Substitutions in a nanobody against carbon-monoxide dehydrogenase

The target was bacterial carbon-monoxide dehydrogenase (acceptor), possibly a single domain of it: MLHQFTYAAPRSTSEPLSILDDQAEKAKILAGGTDLLVNIHNRVMKPQLVVDIKKVAGYEGISYSPTEGLIFRPTVTINDILRDPSVRDHYPLLQDCGHDLASYQVRNRAPIMGNVVNASPCSDMAPALLCLGAQARIASSKGTREVPFKEFFTGVKKTVLSPTEVLEAIVIPAASAGGRGAYRKLKRINGHDLGIIGVAVYIKGDVLRIAVSSAAPTPVVTLDLPASIPIEDAVVAARNIINPISDVRCSKEYREFMVEVFVKRLLQEIRK

The starting nanobody, numbered sequentially along its chain, was: EVQLVESGGGLVQAGGSLRLSCVASGIDISENSMAWYRQPPGNERDWVATIYEDLTFYADSVKGRFTVSRDNAKNTLYLQMNSLEPEDTATYYCWDFQNRIWGQGTLVTVSS

Modelled complex:
Amino acid sequence: MLHQFTYAAPRSTSEPLSILDDQAEKAKILAGGTDLLVNIHNRVMKPQLVVDIKKVAGYEGISYSPTEGLIFRPTVTINDILRDPSVRDHYPLLQDCGHDLASYQVRNRAPIMGNVVNASPCSDMAPALLCLGAQARIASSKGTREVPFKEFFTGVKKTVLSPTEVLEAIVIPAASAGGRGAYRKLKRINGHDLGIIGVAVYIKGDVLRIAVSSAAPTPVVTLDLPASIPIEDAVVAARNIINPISDVRCSKEYREFMVEVFVKRLLQEIRK
Amino acid sequence: EVQLVESGGGLVQAGGSLRLSCVASGIDISENSMAWYRQPPGNERDWVATIYEDLTFYADSVKGRFTVSRDNAKNTLYLQMNSLEPEDTATYYCWDFQNRIWGQGTLVTVSS
């Protein structure tokens, strides 16, 4: 049943970009997760070429410095993030979000890049990335560009990436290191449920951010708020950025209510 | 380059009113969360009011007396201060949350 495709395993950073220039929509990036291969197997996707980036020099690892912040390269998995001492010490919110994502076995193979490029409204990692002011470093044959993750998601399963571009890094700014954050996800069913909503809150210095997943077509984040804002006003700000739907999992009104509950709970937690 | 310049401070009697202005350059103020802070003599800087898209938020100590607003055509943030009390005496600062930049401040003195 597997759709037939050509396989390439480049070793240099220029090679994937050259292939994408030539093949555009006909080529898809394989970074290590199972989602691409499952989608090909189920005939959701029919690429002519799969570009396996796992052996590209410089495409692996997490780095941290006080000046550059935290950098995730394309093959970094969720479990890599959960085990990394720099993430634990400087950006623990990323680990809070990662624990709710999928099974342990999926987290061993699932790169964070695949999670964000898929652009599901239900992404567990997106709320932390948004709160922390993460940037997408996007590469093409023409060079690189930086895009804030608050601008990266353009619709349900849509991003700013063109077919000839690679998400080459996720950069979390040094300025957002050392803040306090918390994340909570409402699940209807235990386990690997996509969830009904996810909420992250984050305070660094005088700044509060609130990010919400599964309550809009894309993950969303507030503009910066005063860290001392009254909790009821923080709830108003969070309601301003969401646009939930009613579906079989729950009503629009219940999603709005649970966003309010989680914002209050999480702010009470991180302010203590 | 983002630049914030406050003006409109001065001496006013208790019960009086004053309007502060913060002229912004290098940003469109409709795109940013903007705030007023104040620093009373000998104290730390306190949050006063925030404008966030079309929403406004206020510290409890100023609710009902102060109004934050902006004029997109003039790229200017305002703070209308009514029913001033001696406790409102402070240097007032404009703040841009996105660019993390302060203005130089404008002194407000409220005499009894």

All structures and binding effects described here were computed, and experiments might show something different.

Versus the starting design, the p.Phe97Trp + p.Gln98Ser mutant was predicted to be a far weaker binder. In the binder's CDR3 loop, Phe97 had rested against target Val207, Asp224, Leu225 and Pro226, while Gln98 had only grazed target Leu223. The mutant could not be placed reliably on the target, so its contacts were unknown. The larger tryptophan may not have fitted where the phenyl ring sat, but neither substitution was tested alone. The starting design remained the running best.

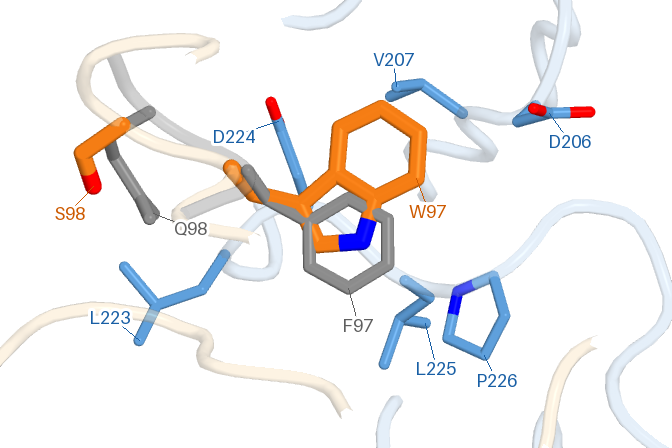
The p.Phe97Trp + p.Gln98Ser mutant is laid onto the earlier pose, with old side chains in gray, new ones in orange and target residues, including Val207, Asp224, Leu225 and Pro226, in blue. Throughout, dashed lines are the polar contacts of just the one model drawn; the description keeps to bonds found in a majority of the models.

As a variant of the running best, p.Phe57Ser was a far weaker binder in the predictions and was dropped. Binder Phe57, in CDR2, had covered target Ile229 and the helix residues Asp233, Val236 and Ala237. With serine, no dependable binding arrangement emerged. A small, polar side chain probably left this largely nonpolar patch uncovered.

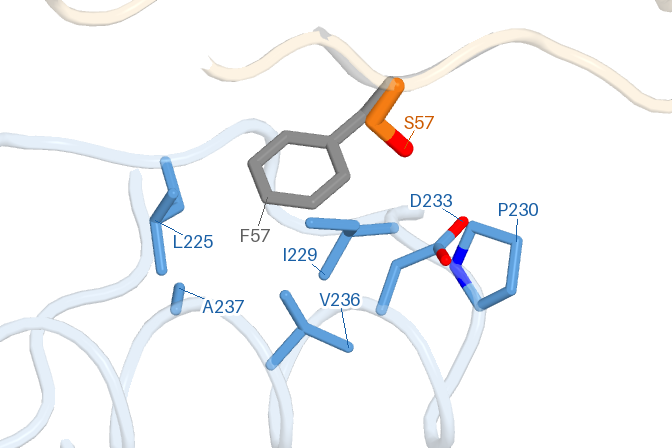
The p.Phe57Ser mutant is overlaid on the earlier pose beside target Ile229, Asp233, Val236 and Ala237.

In the p.Asn32Tyr mutant, the binder's modelled hold on the target was weaker. Asn32, in the binder's CDR1, had brushed target Leu223, whereas the tyrosine found no lasting partner. Elsewhere, binder Tyr37 gained a hydrogen bond to target Asp206, so the contacts did not readily explain the decline. Asn32 was kept.

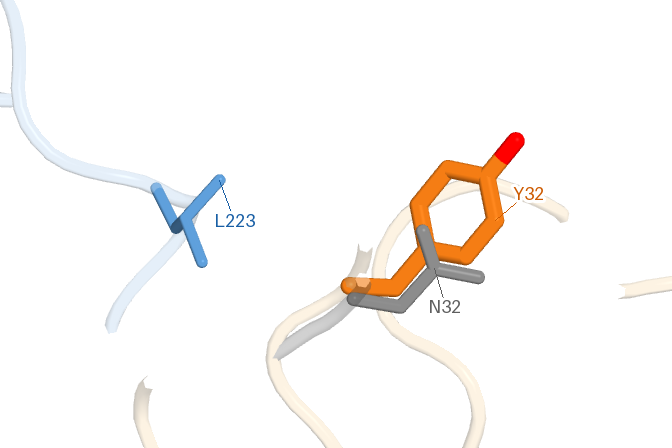
The p.Asn32Tyr substitution is shown with target Leu223.

Predicted affinity after p.Glu31Thr stood above that of the running best. Both glutamate and threonine at this CDR1 position made only glancing contact with target Leu223, although binder framework residue Trp47 gained a contact with target Ser228. Removing a negative charge may have helped at a site containing several aspartates, but no direct contact showed this. The mutant became the running best.

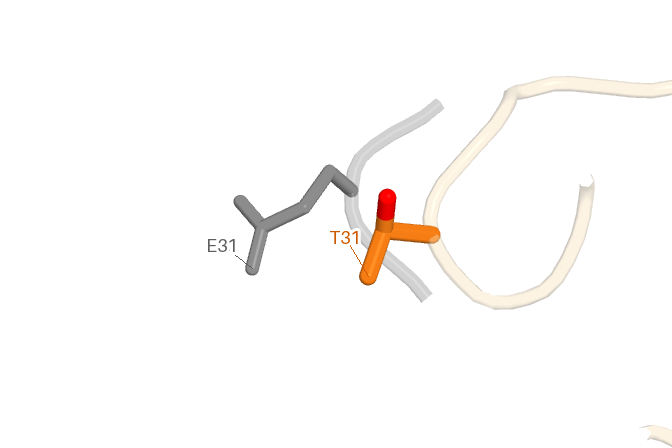
The p.Glu31Thr substitution is shown, with no target residue near enough to be drawn.

Versus the running best, the p.Thr50Ser + p.Tyr52Leu mutant was expected to be the weaker binder. At binder position 50 in CDR2, serine lay against target Pro226 as threonine had. Binder Tyr52 had touched target Thr222, Leu223 and Leu225 and hydrogen-bonded to the Leu223 backbone, but leucine, whose side chain cannot form hydrogen bonds, kept only the packing against Leu223. Binder Trp47 also lost its contact with target Ser228, and binder Glu53 its hydrogen bond to target Asn240. Position 52 looked the likelier cause, though the pairing left that open. Neither substitution was retained.

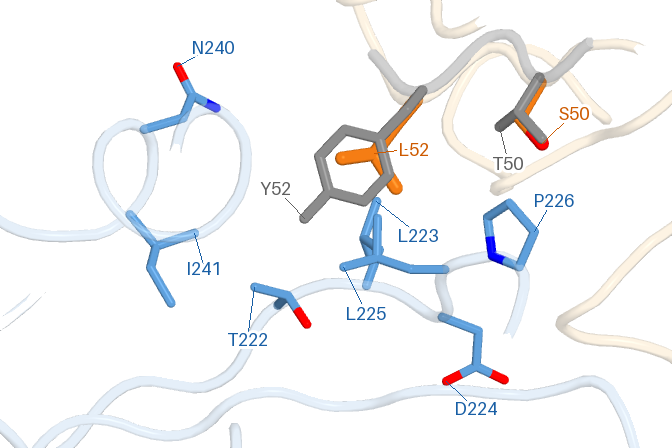
The p.Thr50Ser + p.Tyr52Leu substitutions are shown with target residues including Thr222, Leu223, Leu225 and Pro226.

As a variant of the running best, p.Tyr58Trp was computed to bind far more weakly. The old and new rings at this CDR2 position both just skimmed target Pro230 and Asp233. However, the salt bridge between binder framework residue Lys63 and target Asp233 disappeared. The bulkier ring may have disturbed that charge pair indirectly, a reason to look beyond the substituted residue when comparing contacts. Tyr58 stayed.

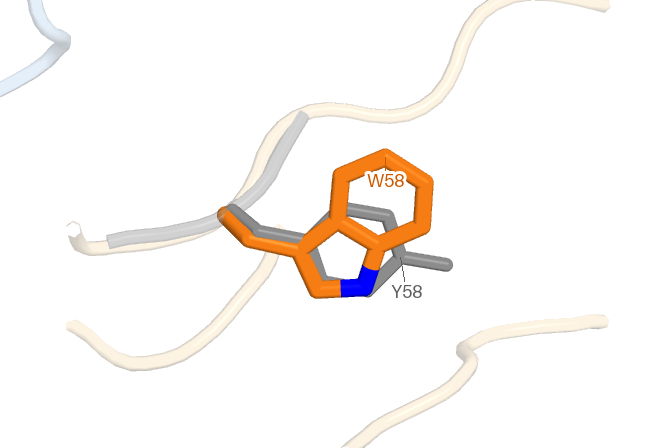
The p.Tyr58Trp substitution is shown without target residues, as none lies close enough.

In the p.Phe57Leu mutant, the binder's predicted hold on the target was far weaker, and the substitution was discarded. Where binder Phe57 had lain across target Ile229, Asp233, Val236 and Ala237, leucine gave no trustworthy pose. Since leucine is also hydrophobic, nonpolar character alone seemed insufficient. The patch probably needed the reach and flat face of the ring, which serine had also lacked.

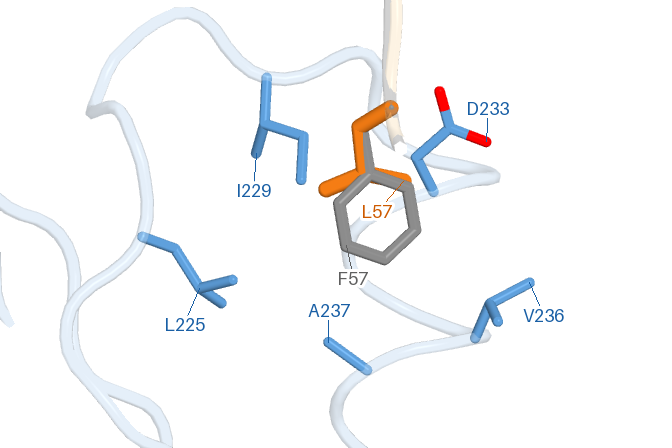
The p.Phe57Leu mutant is laid onto the earlier pose near target Ile229, Asp233, Val236 and Ala237.

Computed affinity after p.Tyr52Thr fell below that of the running best. Threonine only grazed target Leu223 and Leu225, giving up the tyrosine's close packing and its hydrogen bond to the Leu223 backbone. Threonine also carries a hydroxyl, but on a short, branched side chain that probably could not reach the same partner. The running best was unchanged.

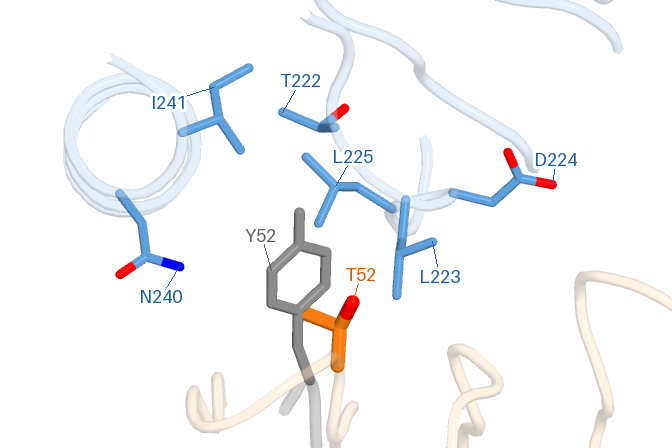
The p.Tyr52Thr substitution is shown with target residues including Thr222, Leu223 and Leu225.

Versus the running best, the p.Glu53Leu mutant was predicted to be the stronger binder. Binder Glu53, in CDR2, had leaned on target Leu223 and hydrogen-bonded to target Asn240. Leucine kept the packing and lost the bond. A nonpolar neighbor plausibly suited Leu223 better than a charged one, and a hydrogen bond can be worth little when its partners must shed water to form it. Leu53 joined Thr31 in the running best.

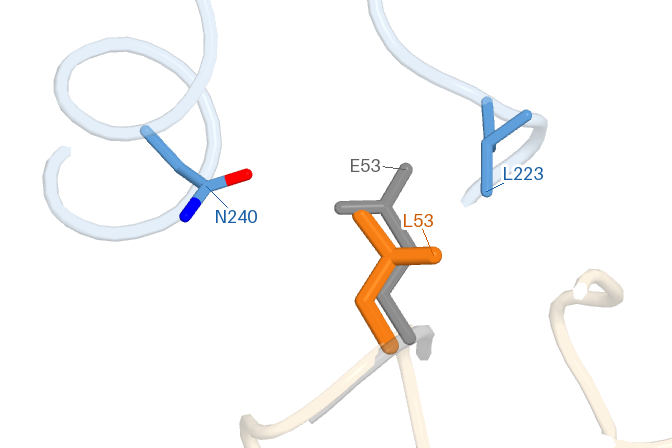
The p.Glu53Leu substitution is shown with target Leu223 and Asn240.

As a variant of the running best, p.Phe57Gly + p.Gln98Ala was modelled as a far weaker binder. Glycine removed the ring that had covered target Ile229 and the adjoining helix, while binder Gln98 had made no consistent contact in the running best. The mutant had no reliable placement on the target. The earlier results at position 57 made the missing ring the likely cause, although a contribution from alanine could not be excluded. Both substitutions were dropped.

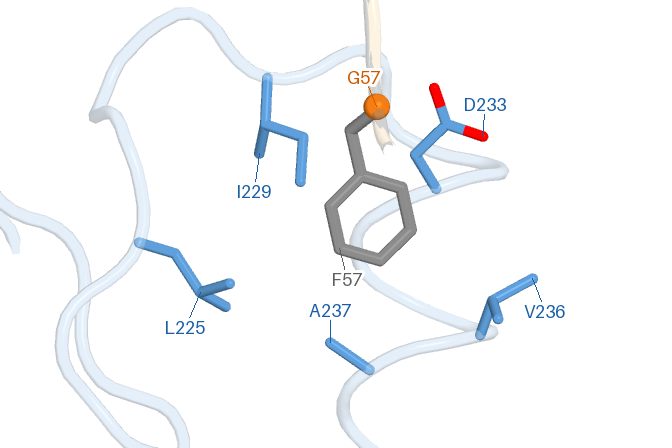
The p.Phe57Gly substitution is overlaid on the earlier pose beside target Ile229, Asp233, Val236 and Ala237.

In the p.Tyr52Asn + p.Leu53Tyr mutant, the binder's computed hold on the target was stronger. Binder Asn52 gave up the tyrosine's packing against target Leu223, but preserved the Leu225 contact and the hydrogen bond to the Leu223 backbone, and added a bond to the backbone of target Asp224. Binder Tyr53 lay against Leu223 as leucine had, while binder Trp47 lost its contact with target Ser228. An amide can both donate and accept hydrogen bonds, which may explain why asparagine suited this stretch of backbone when leucine and threonine had not. Neither substitution could be credited alone, and both entered the running best.

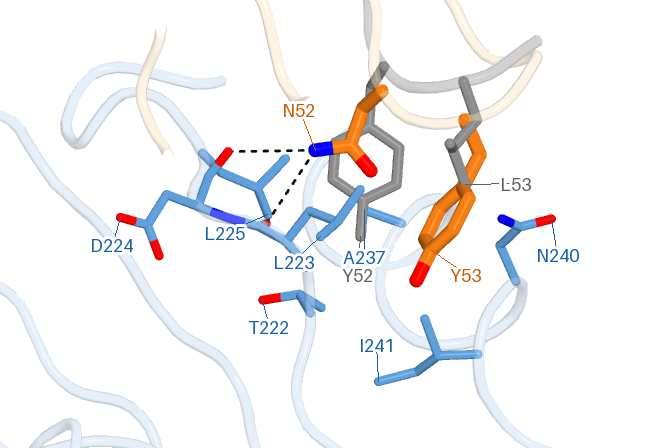
The p.Tyr52Asn + p.Leu53Tyr substitutions are shown with target residues including Leu223, Asp224 and Leu225.

Expected affinity after p.Phe57Met stood far below that of the running best. The fit of binder Phe57 against target Ile229, Asp233, Val236 and Ala237 gave way to a complex too uncertain to interpret. Methionine is long and nonpolar but flexible, so the result strengthened the inference that this patch preferred a rigid aromatic ring. Phe57 was retained.

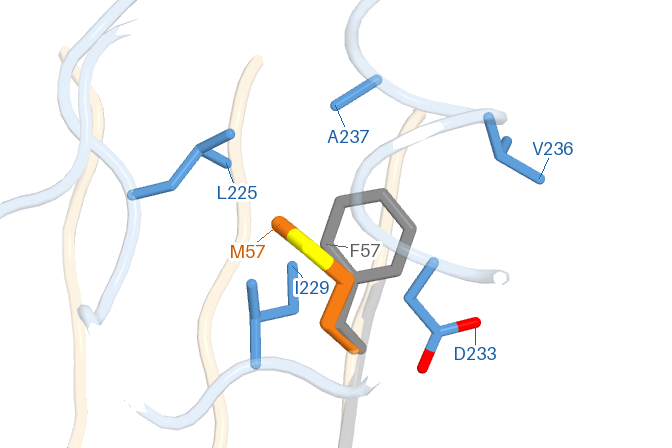
The p.Phe57Met mutant is superimposed on the earlier pose near target Ile229, Asp233, Val236 and Ala237.

Versus the running best, the p.Ser33Gln mutant was predicted to bind far more weakly and was set aside. Binder Ser33, in CDR1, had hydrogen-bonded to the backbone of target Asp224, and with glutamine no convincing pose was found. Glutamine can form hydrogen bonds too, but was probably too long for a place so near the target's main chain.

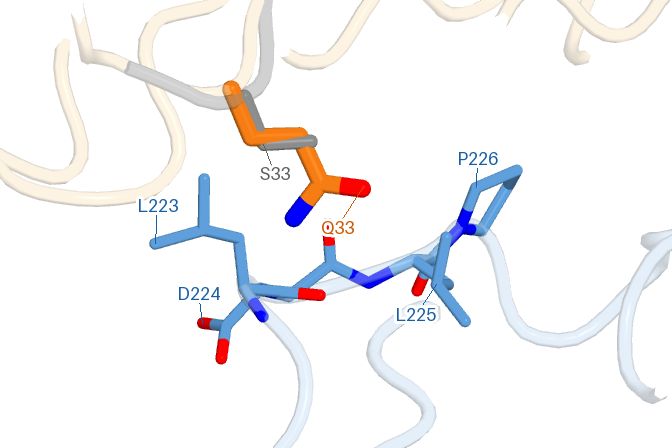
The p.Ser33Gln mutant is laid onto the earlier pose beside target Leu223, Asp224, Leu225 and Pro226.

As a variant of the running best, p.Tyr53Val was a weaker binder in the predictions. Valine scarcely reached target Leu223, on which the tyrosine had rested. Neighboring binder Asn52 now packed against Leu223, but lost its backbone hydrogen bonds to target Leu223 and Asp224 and its contact with Leu225. A larger side chain at position 53 may therefore have both covered Leu223 and helped to position Asn52. Tyr53 was kept.

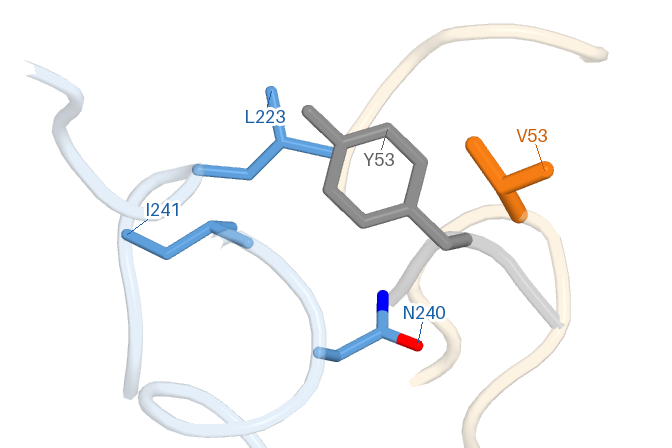
The p.Tyr53Val substitution is shown with target Leu223, Asn240 and Ile241.

The best design overall carried p.Glu31Thr + p.Tyr52Asn + p.Glu53Tyr relative to the start. It had a confidently modelled interface and was predicted to bind far better than the starting nanobody. Its sequence was: EVQLVESGGGLVQAGGSLRLSCVASGIDISTNSMAWYRQPPGNERDWVATINYDLTFYADSVKGRFTVSRDNAKNTLYLQMNSLEPEDTATYYCWDFQNRIWGQGTLVTVSS

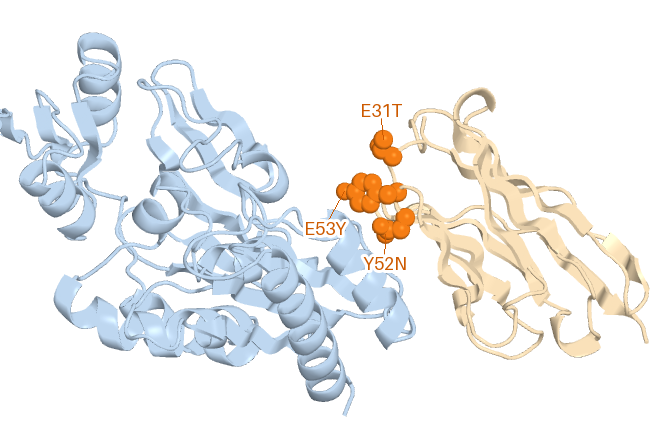
The whole final complex is shown with the target in pale blue, the binder in pale orange and the side chains that differ from the start as orange spheres.

Taken together, the predictions favored a binder that covered the target's nonpolar side chains while hydrogen-bonding to the backbone of target Leu223 and Asp224. The clearest preference was for phenylalanine at binder position 57, over target Ile229 and the helix bearing Asp233, Val236 and Ala237. Along the backbone, they favored a small serine at binder position 33 and a side chain able to reach and hydrogen-bond at 52, best of all asparagine paired with Tyr53 against target Leu223. At the binder's peripheral position 31, threonine was preferred to glutamate.

Binder Phe97 also carried the modelled interface, against target Val207 and Asp224 through Pro226. Binder Trp47 and Thr50 lay around target Pro226, and binder Leu55 met target Val236 and Asn240. Polar links joined binder Tyr37 to target Asp206 and binder Lys63 to target Asp233. None of these positions was varied alone, so their requirements were less certain.

The predictions argued against small or non-aromatic replacements for binder Phe57, against losing the backbone bond at position 52, and against shortening position 53 to valine. They also disfavored added bulk in the form of tyrosine at 32, glutamine at 33, tryptophan at 58 and, at least alongside Ser98, tryptophan at 97.